Changing a nanobody step by step against a DUF956 family protein

The target is a DUF956 family protein from Lentilactobacillus.

Target sequence: MNKLLKFQTHNPLNQFVEKQVNANLFVNQLTAMAGSLTLGNTGVEFERQFKNGFIQIPYSEIKSVEVQIIFKKFYRGIFIETNEGQRFNFVTSKTKDLVHVFNRKLPSGKVKRYVHKKKARQ

Starting nanobody, numbered sequentially rather than by an antibody scheme: QVQLVESGGGLVQAGGSLRLSCAASGSSFRFLDIGWYRQAPGKQRDFLAVITFEDERHYADSVKGRFTISRDNAKNTAYLQMNSLKVEDTAVYYCAAINVANPGKEYWGQGTQVTVSS

This is the structural model for those sequences.
Amino acid sequence: MNKLLKFQTHNPLNQFVEKQVNANLFVNQLTAMAGSLTLGNTGVEFERQFKNGFIQIPYSEIKSVEVQIIFKKFYRGIFIETNEGQRFNFVTSKTKDLVHVFNRKLPSGKVKRYVHKKKARQ
Amino acid sequence: QVQLVESGGGLVQAGGSLRLSCAASGSSFRFLDIGWYRQAPGKQRDFLAVITFEDERHYADSVKGRFTISRDNAKNTAYLQMNSLKVEDTAVYYCAAINVANPGKEYWGQGTQVTVSS
């Protein structure tokens, strides 16, 4: 969790909701935060379930959305990378629905399939 | 890091049943999505089933109604129950795992042979 994660009350980013899903935000291989992921008119909001914590990412701050596809066919989650280099891993069974919204909200080319980068060698 | 070992393969008559096991060792079985594939000689490796860490299950059309995937997190093991086996199910069966926190790394077992005789 980077500087966008907050543990106090916040003003809404969105005035109306286009899609809201349950999701897990993974902070490392051992820790997930369950919550509500909302895509609305202005951006992405994540609000932690039963605990304090939220993330707000305007669509204008999104560098890329990388779609995680596992076992060659299942939309499993997304990485959102911000223009400032923050990276968020959201995992949900509703990933395909989110991709449809991102395709409408983001410029062409920002939504792409996640491809694992191998370690470089000399 | 995750290591996977399949077991439970063998010779079975058509119409019979087998239960395959995929035992995982490593630090985070809880967040693994686990899948099963098979590969017959001269063919590409085919997807069969996946069980997510949230316990959601998905199947290839070719095995729906005959195969059931499950998991036991206390035993760090996933299972593939195969019923109504056909000769065309003969293959090497592989389990695979992905930690959803690092979805680019796929872990594979060595495979277990399943042979279905008529």
């Amino acid at each position: 969790m980077n500087k966008l994660l907050k543990f106090q009350t916040h003003n809404p980013l969105n005035q109306f909701v286009e899609k809201q899903v349950n999701a897990n935000l993974f902070v490392n291989q051992l820790t997930a935060m369950a919550g509500s992921l909302t895509l609305g008119n202005t951006g992405v909001e994540f609000e932690r379930q039963f605990k304090n914590g939220f993330i707000q990412i305007p669509y204008s701050e999104i560098k890329s959305v990388e779609v995680q596809i596992i076992f060659k066919k299942f939309y499993r989650g997304i990485f959102i990378e911000t223009n400032e280099g923050q990276r968020f891993n959201f995992v949900t069974s509703k990933t395909k629905d989110l991709v449809h919204v991102f395709n409408r909200k983001l410029p062409s080319g920002k939504v792409k399939r996640y491809v694992h980068k191998k370690k470089a060698r000399q | 890091q995750v290591q996977l070992v399949e077991s439970g393969g063998g010779l079975v008559q058509a119409g019979g049943s087998l239960r395959l096991s995929c035992a995982a060792s490593g630090s985070s079985f809880r967040f693994l999505d686990i899948g099963w594939y098979r590969q017959a000689p001269g063919k590409q490796r085919d997807f069969l089933a996946v069980i997510t860490f949230e316990d959601e299950r998905h199947y290839a059309d070719s095995v729906k109604g005959r195969f059931t995937i499950s998991r036991d997190n206390a035993k760090n093991t996933a299972y593939l129950q195969m019923n109504s086996l056909k000769v065309e199910d003969t293959a090497v069966y592989y389990c695979a795992a992905i930690n959803v926190a690092n979805p680019g790394k796929e872990y594979w077992g060595q495979g277990t042979q399943v042979t279905v005789s008529s």

All complexes described here are models, and the binding outcomes drawn from them are predictions, not measurements.

With Val100Gln + Ala101Leu in CDR3, the binder is predicted to outperform the starting sequence. Gln100 keeps valine's contacts with target Phe26 and Val91, and trades a backbone hydrogen bond to target Asn89 for a bond to Gln68. The larger Leu101 also loses a backbone bond to Asn89, but reaches target Leu30. Either change could supply the gain, and both enter the parent sequence.

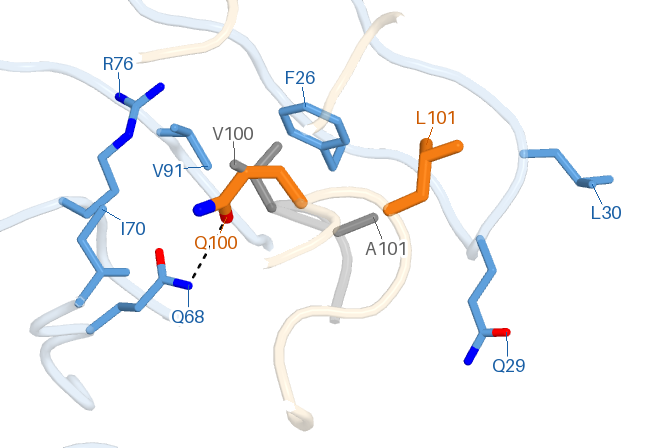
Val100Gln + Ala101Leu near target Phe26, Leu30 and Gln68, with old side chains gray, new ones orange and target residues blue. The close-ups each come from a single predicted structure, whose polar contacts are dashed; the text follows the consensus of the predictions, so the two can differ.

With Phe31Thr + Ile98Met, modeled binding is weaker than for the parent sequence. In CDR1, Phe31 lies against target Phe26 and Ala32, whereas the small, polar threonine finds no lasting contact. Met98 in CDR3 still meets target Ile70 and Phe71. The lost ring is the likelier cause, though the pair is not separated. Neither change is kept.

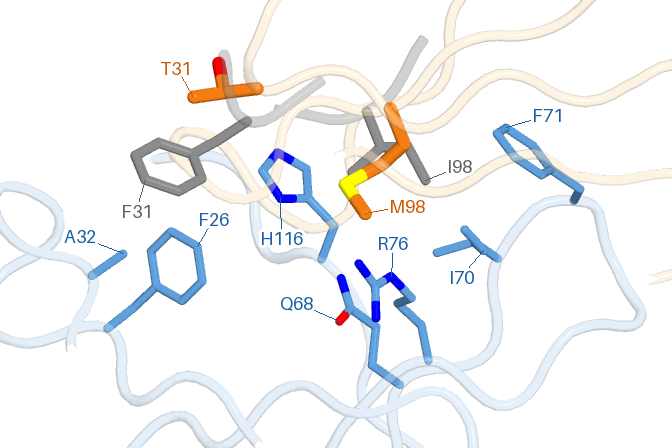
Phe31Thr + Ile98Met with target Phe26, Ala32, Ile70 and Phe71.

Gly35Ala + Lys105Tyr produces tighter predicted binding. In CDR1, alanine's methyl group turns a glancing approach to target Phe71 into a contact. In CDR3, Lys105 has no steady partner, but tyrosine rests against target Lys117 and Lys119, plausibly helped by removing a positive charge near them. Binder Glu106 also gains backbone hydrogen bonds to both lysines. The pair joins the parent sequence, with the credit undivided.

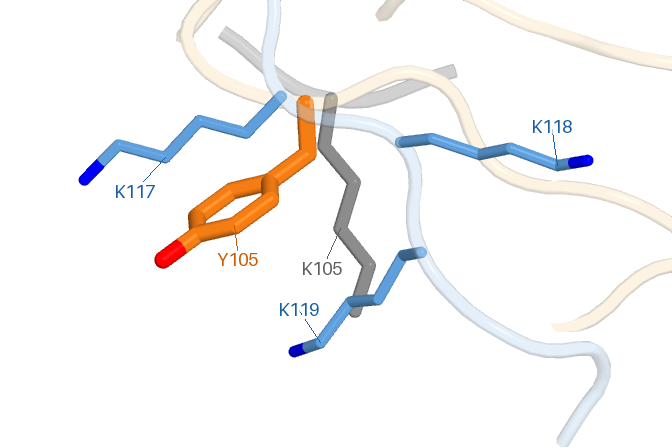
Lys105Tyr beside target Lys117, Lys118 and Lys119.

The Ile98Thr + Tyr105Glu variant is expected to be about as able to bind as the parent sequence. Thr98 retains target Ile70 and Phe71 but loses His116, while Glu105 leaves the target lysines and hydrogen-bonds to His116. The binder shifts on the target, so gains and losses may cancel. The changes are dropped.

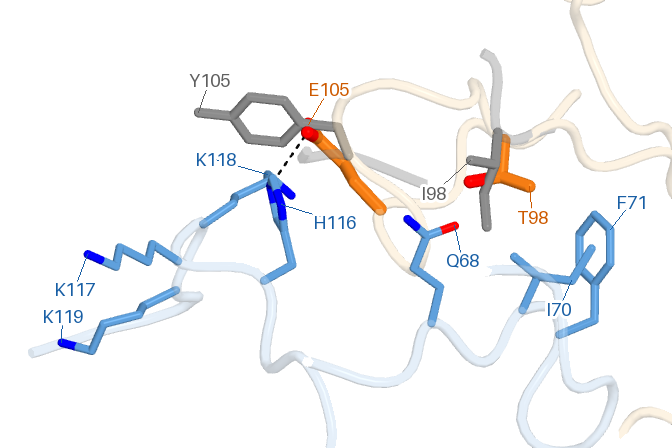
Ile98Thr + Tyr105Glu among target Ile70, Phe71, His116, Lys117 and Lys119.

Evaluated next is His58Lys, which is predicted to bind as strongly as the parent sequence. Both side chains at this CDR2 position touch target Phe74, suggesting that lysine's carbon chain can stand in for the ring. His58 stays.

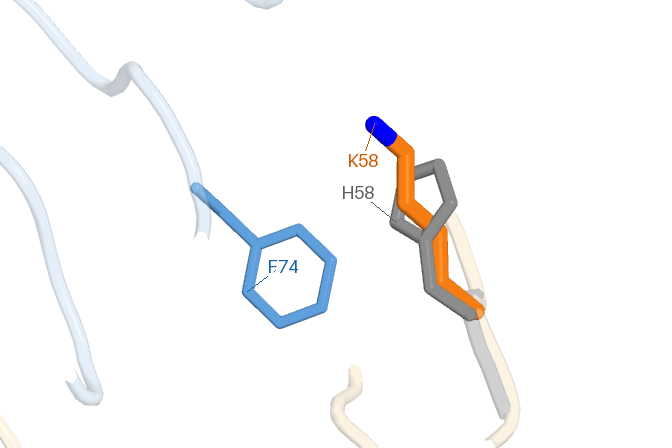
His58Lys next to target Phe74.

As for Gly104Ala, the modeled binder holds the target just like the parent sequence. This CDR3 residue hydrogen-bonds to target Lys117 from backbone to backbone, which alanine does equally well. The added methyl seems tolerated but is not adopted.

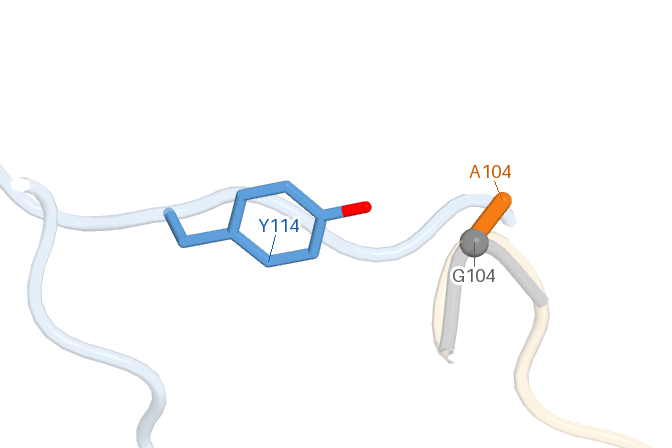
Gly104Ala shown with target Tyr114.

With Asp33Thr + Ala97Ile, the binder is predicted to underperform the parent sequence by a wide margin. Asp33 in CDR1 touches target Ile70 and forms a salt bridge with Arg76, which neutral threonine cannot replace. Ala97 in CDR3 only grazes target Phe71, and isoleucine adds bulk there. The variant has no reliable placement, so lost charge and crowding both remain conjectures. It is set aside.

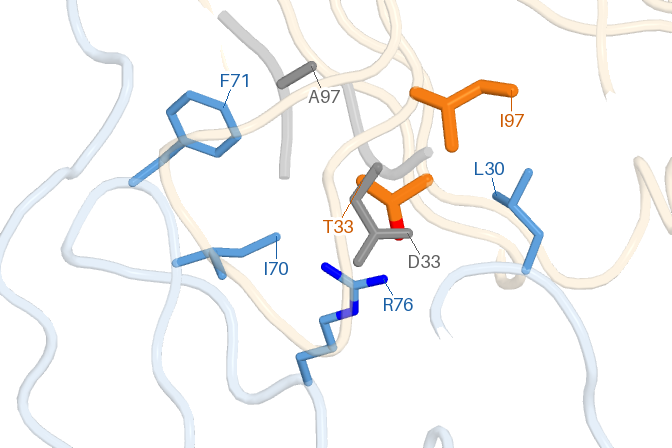
Asp33Thr + Ala97Ile near target Ile70, Phe71 and Arg76.

With His58Lys + Leu101Ala, computed binding is about the same as for the parent sequence. Lys58 again meets target Phe74. Ala101 gives up target Leu30 and Thr31 but keeps Phe26 and Gln29, and binder Gln100 gains a backbone bond to target Asn89. Leucine's extra reach appears dispensable here, although the parent sequence retains both residues.

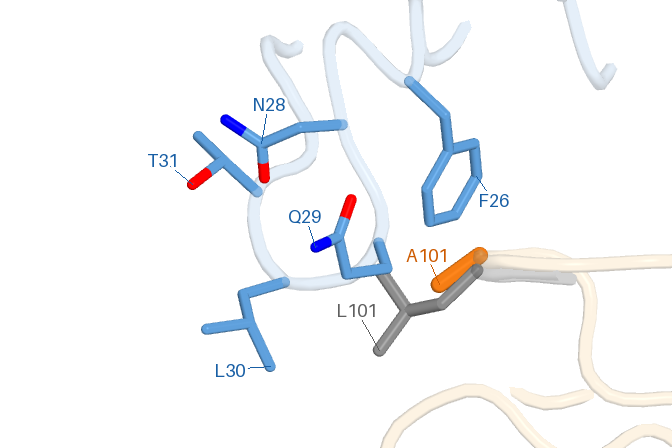
Leu101Ala beside target Phe26, Gln29, Leu30 and Thr31.

Ala96Thr + Leu101Ile leaves predicted binding essentially unaltered. At the base of CDR3, threonine makes contact with target Phe71, which alanine scarcely reaches. Ile101 keeps leucine's target partners except Thr31. An added contact evidently need not bring a gain, and neither change is carried forward.

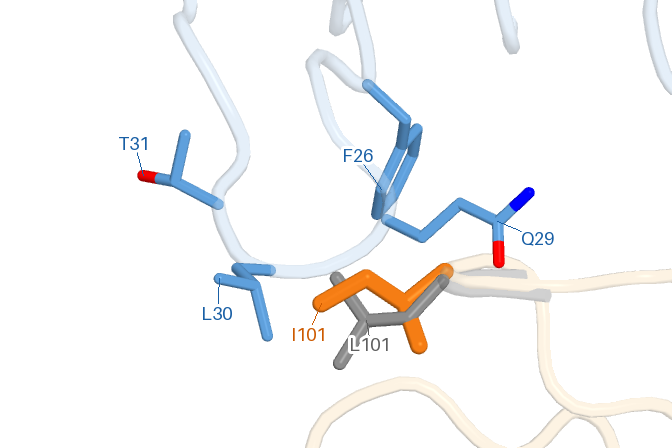
Leu101Ile against target Phe26, Gln29, Leu30 and Thr31.

The Phe31Gly + Ala35Asn variant is expected to be far less able to bind. Glycine removes the ring that covers target Phe26 and Ala32, while asparagine puts a larger, polar group where a methyl meets target Phe71. Either could disrupt these nonpolar contacts, but the model settles on no trustworthy arrangement. The pair is discarded.

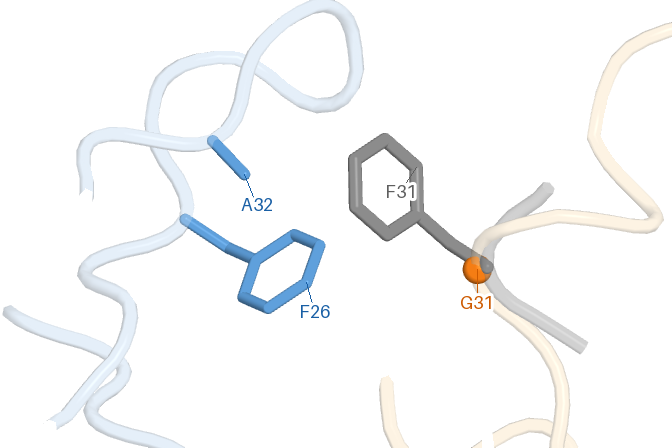
Phe31Gly overlaid on the parent sequence's pose, with target Phe26 and Ala32.

Evaluated alone, Phe31Tyr is predicted to bind as strongly as the parent sequence. Tyrosine preserves the contacts with target Phe26 and Ala32. Together with the threonine and glycine variants, this suggests that the ring matters and a hydroxyl adds little. Phe31 stays.

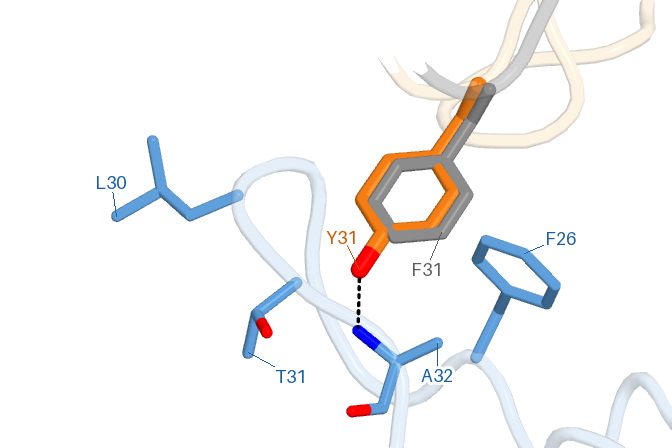
Phe31Tyr facing target Phe26, Leu30 and Ala32.

As for Tyr105Phe, the binder is modeled to hold the target just like the parent sequence. Both rings lie along target Lys117 and Lys119, whose long side chains offer nonpolar surface. The hydroxyl seems unnecessary, but Tyr105 remains.

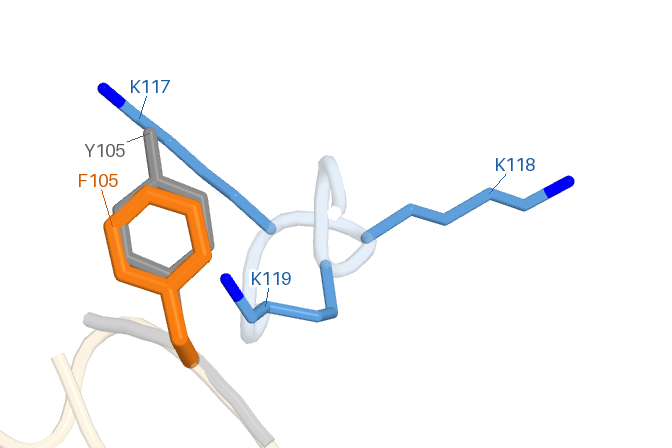
Tyr105Phe alongside target Lys117, Lys118 and Lys119.

With Tyr107Arg in place, the binder is predicted to match the parent sequence. This CDR3 tyrosine touches target Lys119, whereas arginine has no stable partner. Other CDR3 contacts slip, but binder Tyr37 and Glu106 gain hydrogen bonds to the backbone of target Phe71, perhaps compensating. The change is not kept.

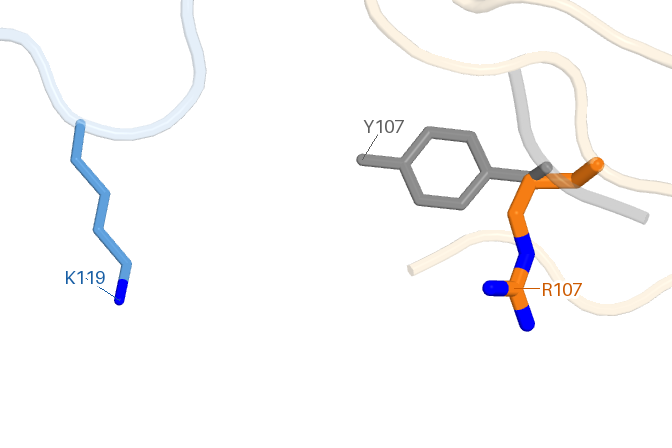
Tyr107Arg near target Lys119.

With Phe53Leu + Glu106Arg, predicted binding is much weaker than for the parent sequence. Phe53 in CDR2 spans target Asn24, Phe26, Arg76 and Val91, which leucine only brushes. In CDR3, Glu106's backbone bonds to target Lys117 and Lys119 give way to a bond from Arg106 to Ala120. Both the lost ring and a positive charge near a lysine-rich stretch could hurt. The parent sequence stands.

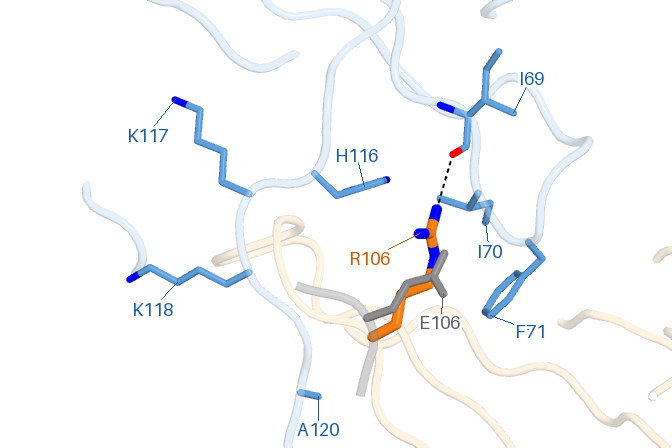
Glu106Arg with target Phe71, His116, Lys117 and Ala120.

Ile98Ala produces tighter predicted binding. Alanine still touches target Ile70 and Phe71, although it loses His116. The binder shifts: its Ser27 hydrogen-bonds to target Gln29, Phe31 reaches target Leu30, and Gln100 exchanges its bond to target Gln68 for a backbone bond to Asn89. Leu101 leaves target Phe26 and Leu30. A smaller side chain may let the binder settle better. Thr98 accompanied a similar shift without a gain, though its partner Tyr105Glu clouds the comparison. Ala98 enters the parent sequence.

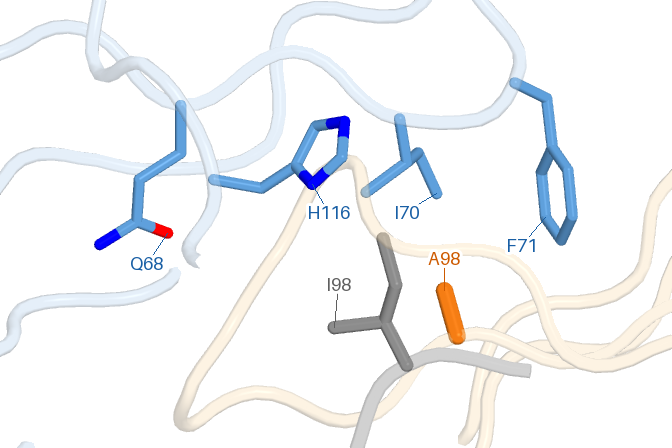
Ile98Ala beside target Ile70, Phe71 and His116.

The Asn102Thr + Gly104Phe variant is expected to be far less able to bind. In CDR3, Asn102 hydrogen-bonds to target Tyr114 and the Lys117 backbone, and threonine may not reproduce that geometry. Gly104 sits just off target Ile69, Ile70 and His116, where a phenyl ring might not fit. No dependable pose emerges to distinguish these explanations, and both changes are dropped.

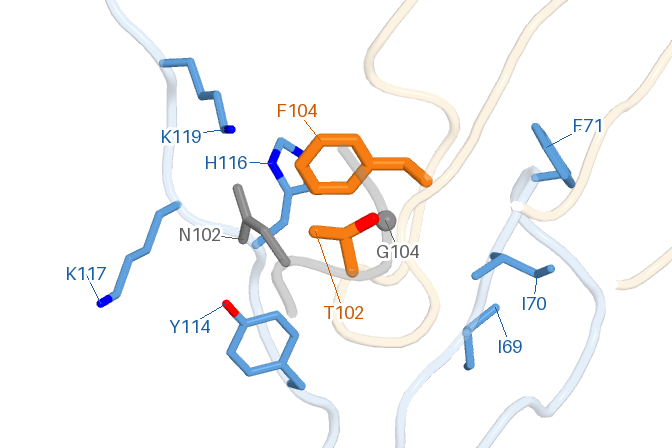
Asn102Thr + Gly104Phe overlaid on the parent sequence's pose, near target Ile70, Tyr114, His116 and Lys117.

The best design overall carries Gly35Ala + Ile98Ala + Val100Gln + Ala101Leu + Lys105Tyr. It is predicted to bind far better than the starting nanobody, with a confidently modeled interface.

Final sequence: QVQLVESGGGLVQAGGSLRLSCAASGSSFRFLDIAWYRQAPGKQRDFLAVITFEDERHYADSVKGRFTISRDNAKNTAYLQMNSLKVEDTAVYYCAAANQLNPGYEYWGQGTQVTVSS

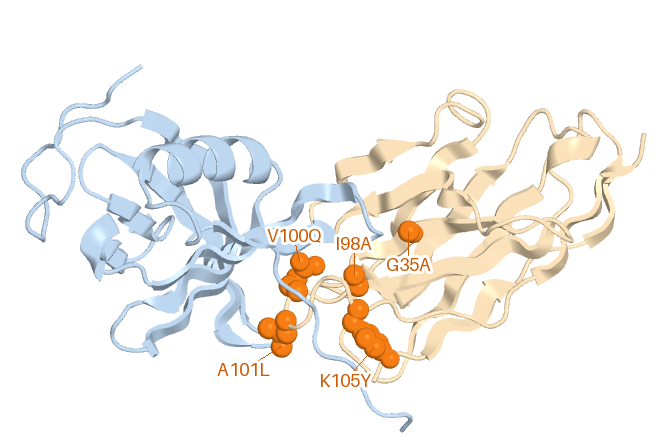
The whole final complex, with the target pale blue, the binder pale orange and side chains that differ from the start as orange spheres.

The predictions favor a binder that covers two nonpolar patches on this target. Around target Phe26, they favor aromatic rings at binder positions 31 and 53, with Gln100 alongside. Against target Ile70 and Phe71, they favor small side chains: alanine at 98, where the gain is isolated, and at 35. Between the patches, binder Asp33 and Glu54 form salt bridges with target Arg76.

Along the target's stretch from Tyr114 to Lys119, the favored design places Asn102 for hydrogen bonding, a small residue at 104 and a ring at 105, while its Glu106 pairs with target Lys72. Binder positions 58, 96, 101 and 107 appear more forgiving.

The predictions argue against removing the ring at 31 or 53, neutralizing Asp33, replacing Asn102, putting larger groups at 35 or 97 or a bulky ring at 104, and reversing the charge at 106. Each of these warnings comes from paired changes, so the individual blame remains an inference.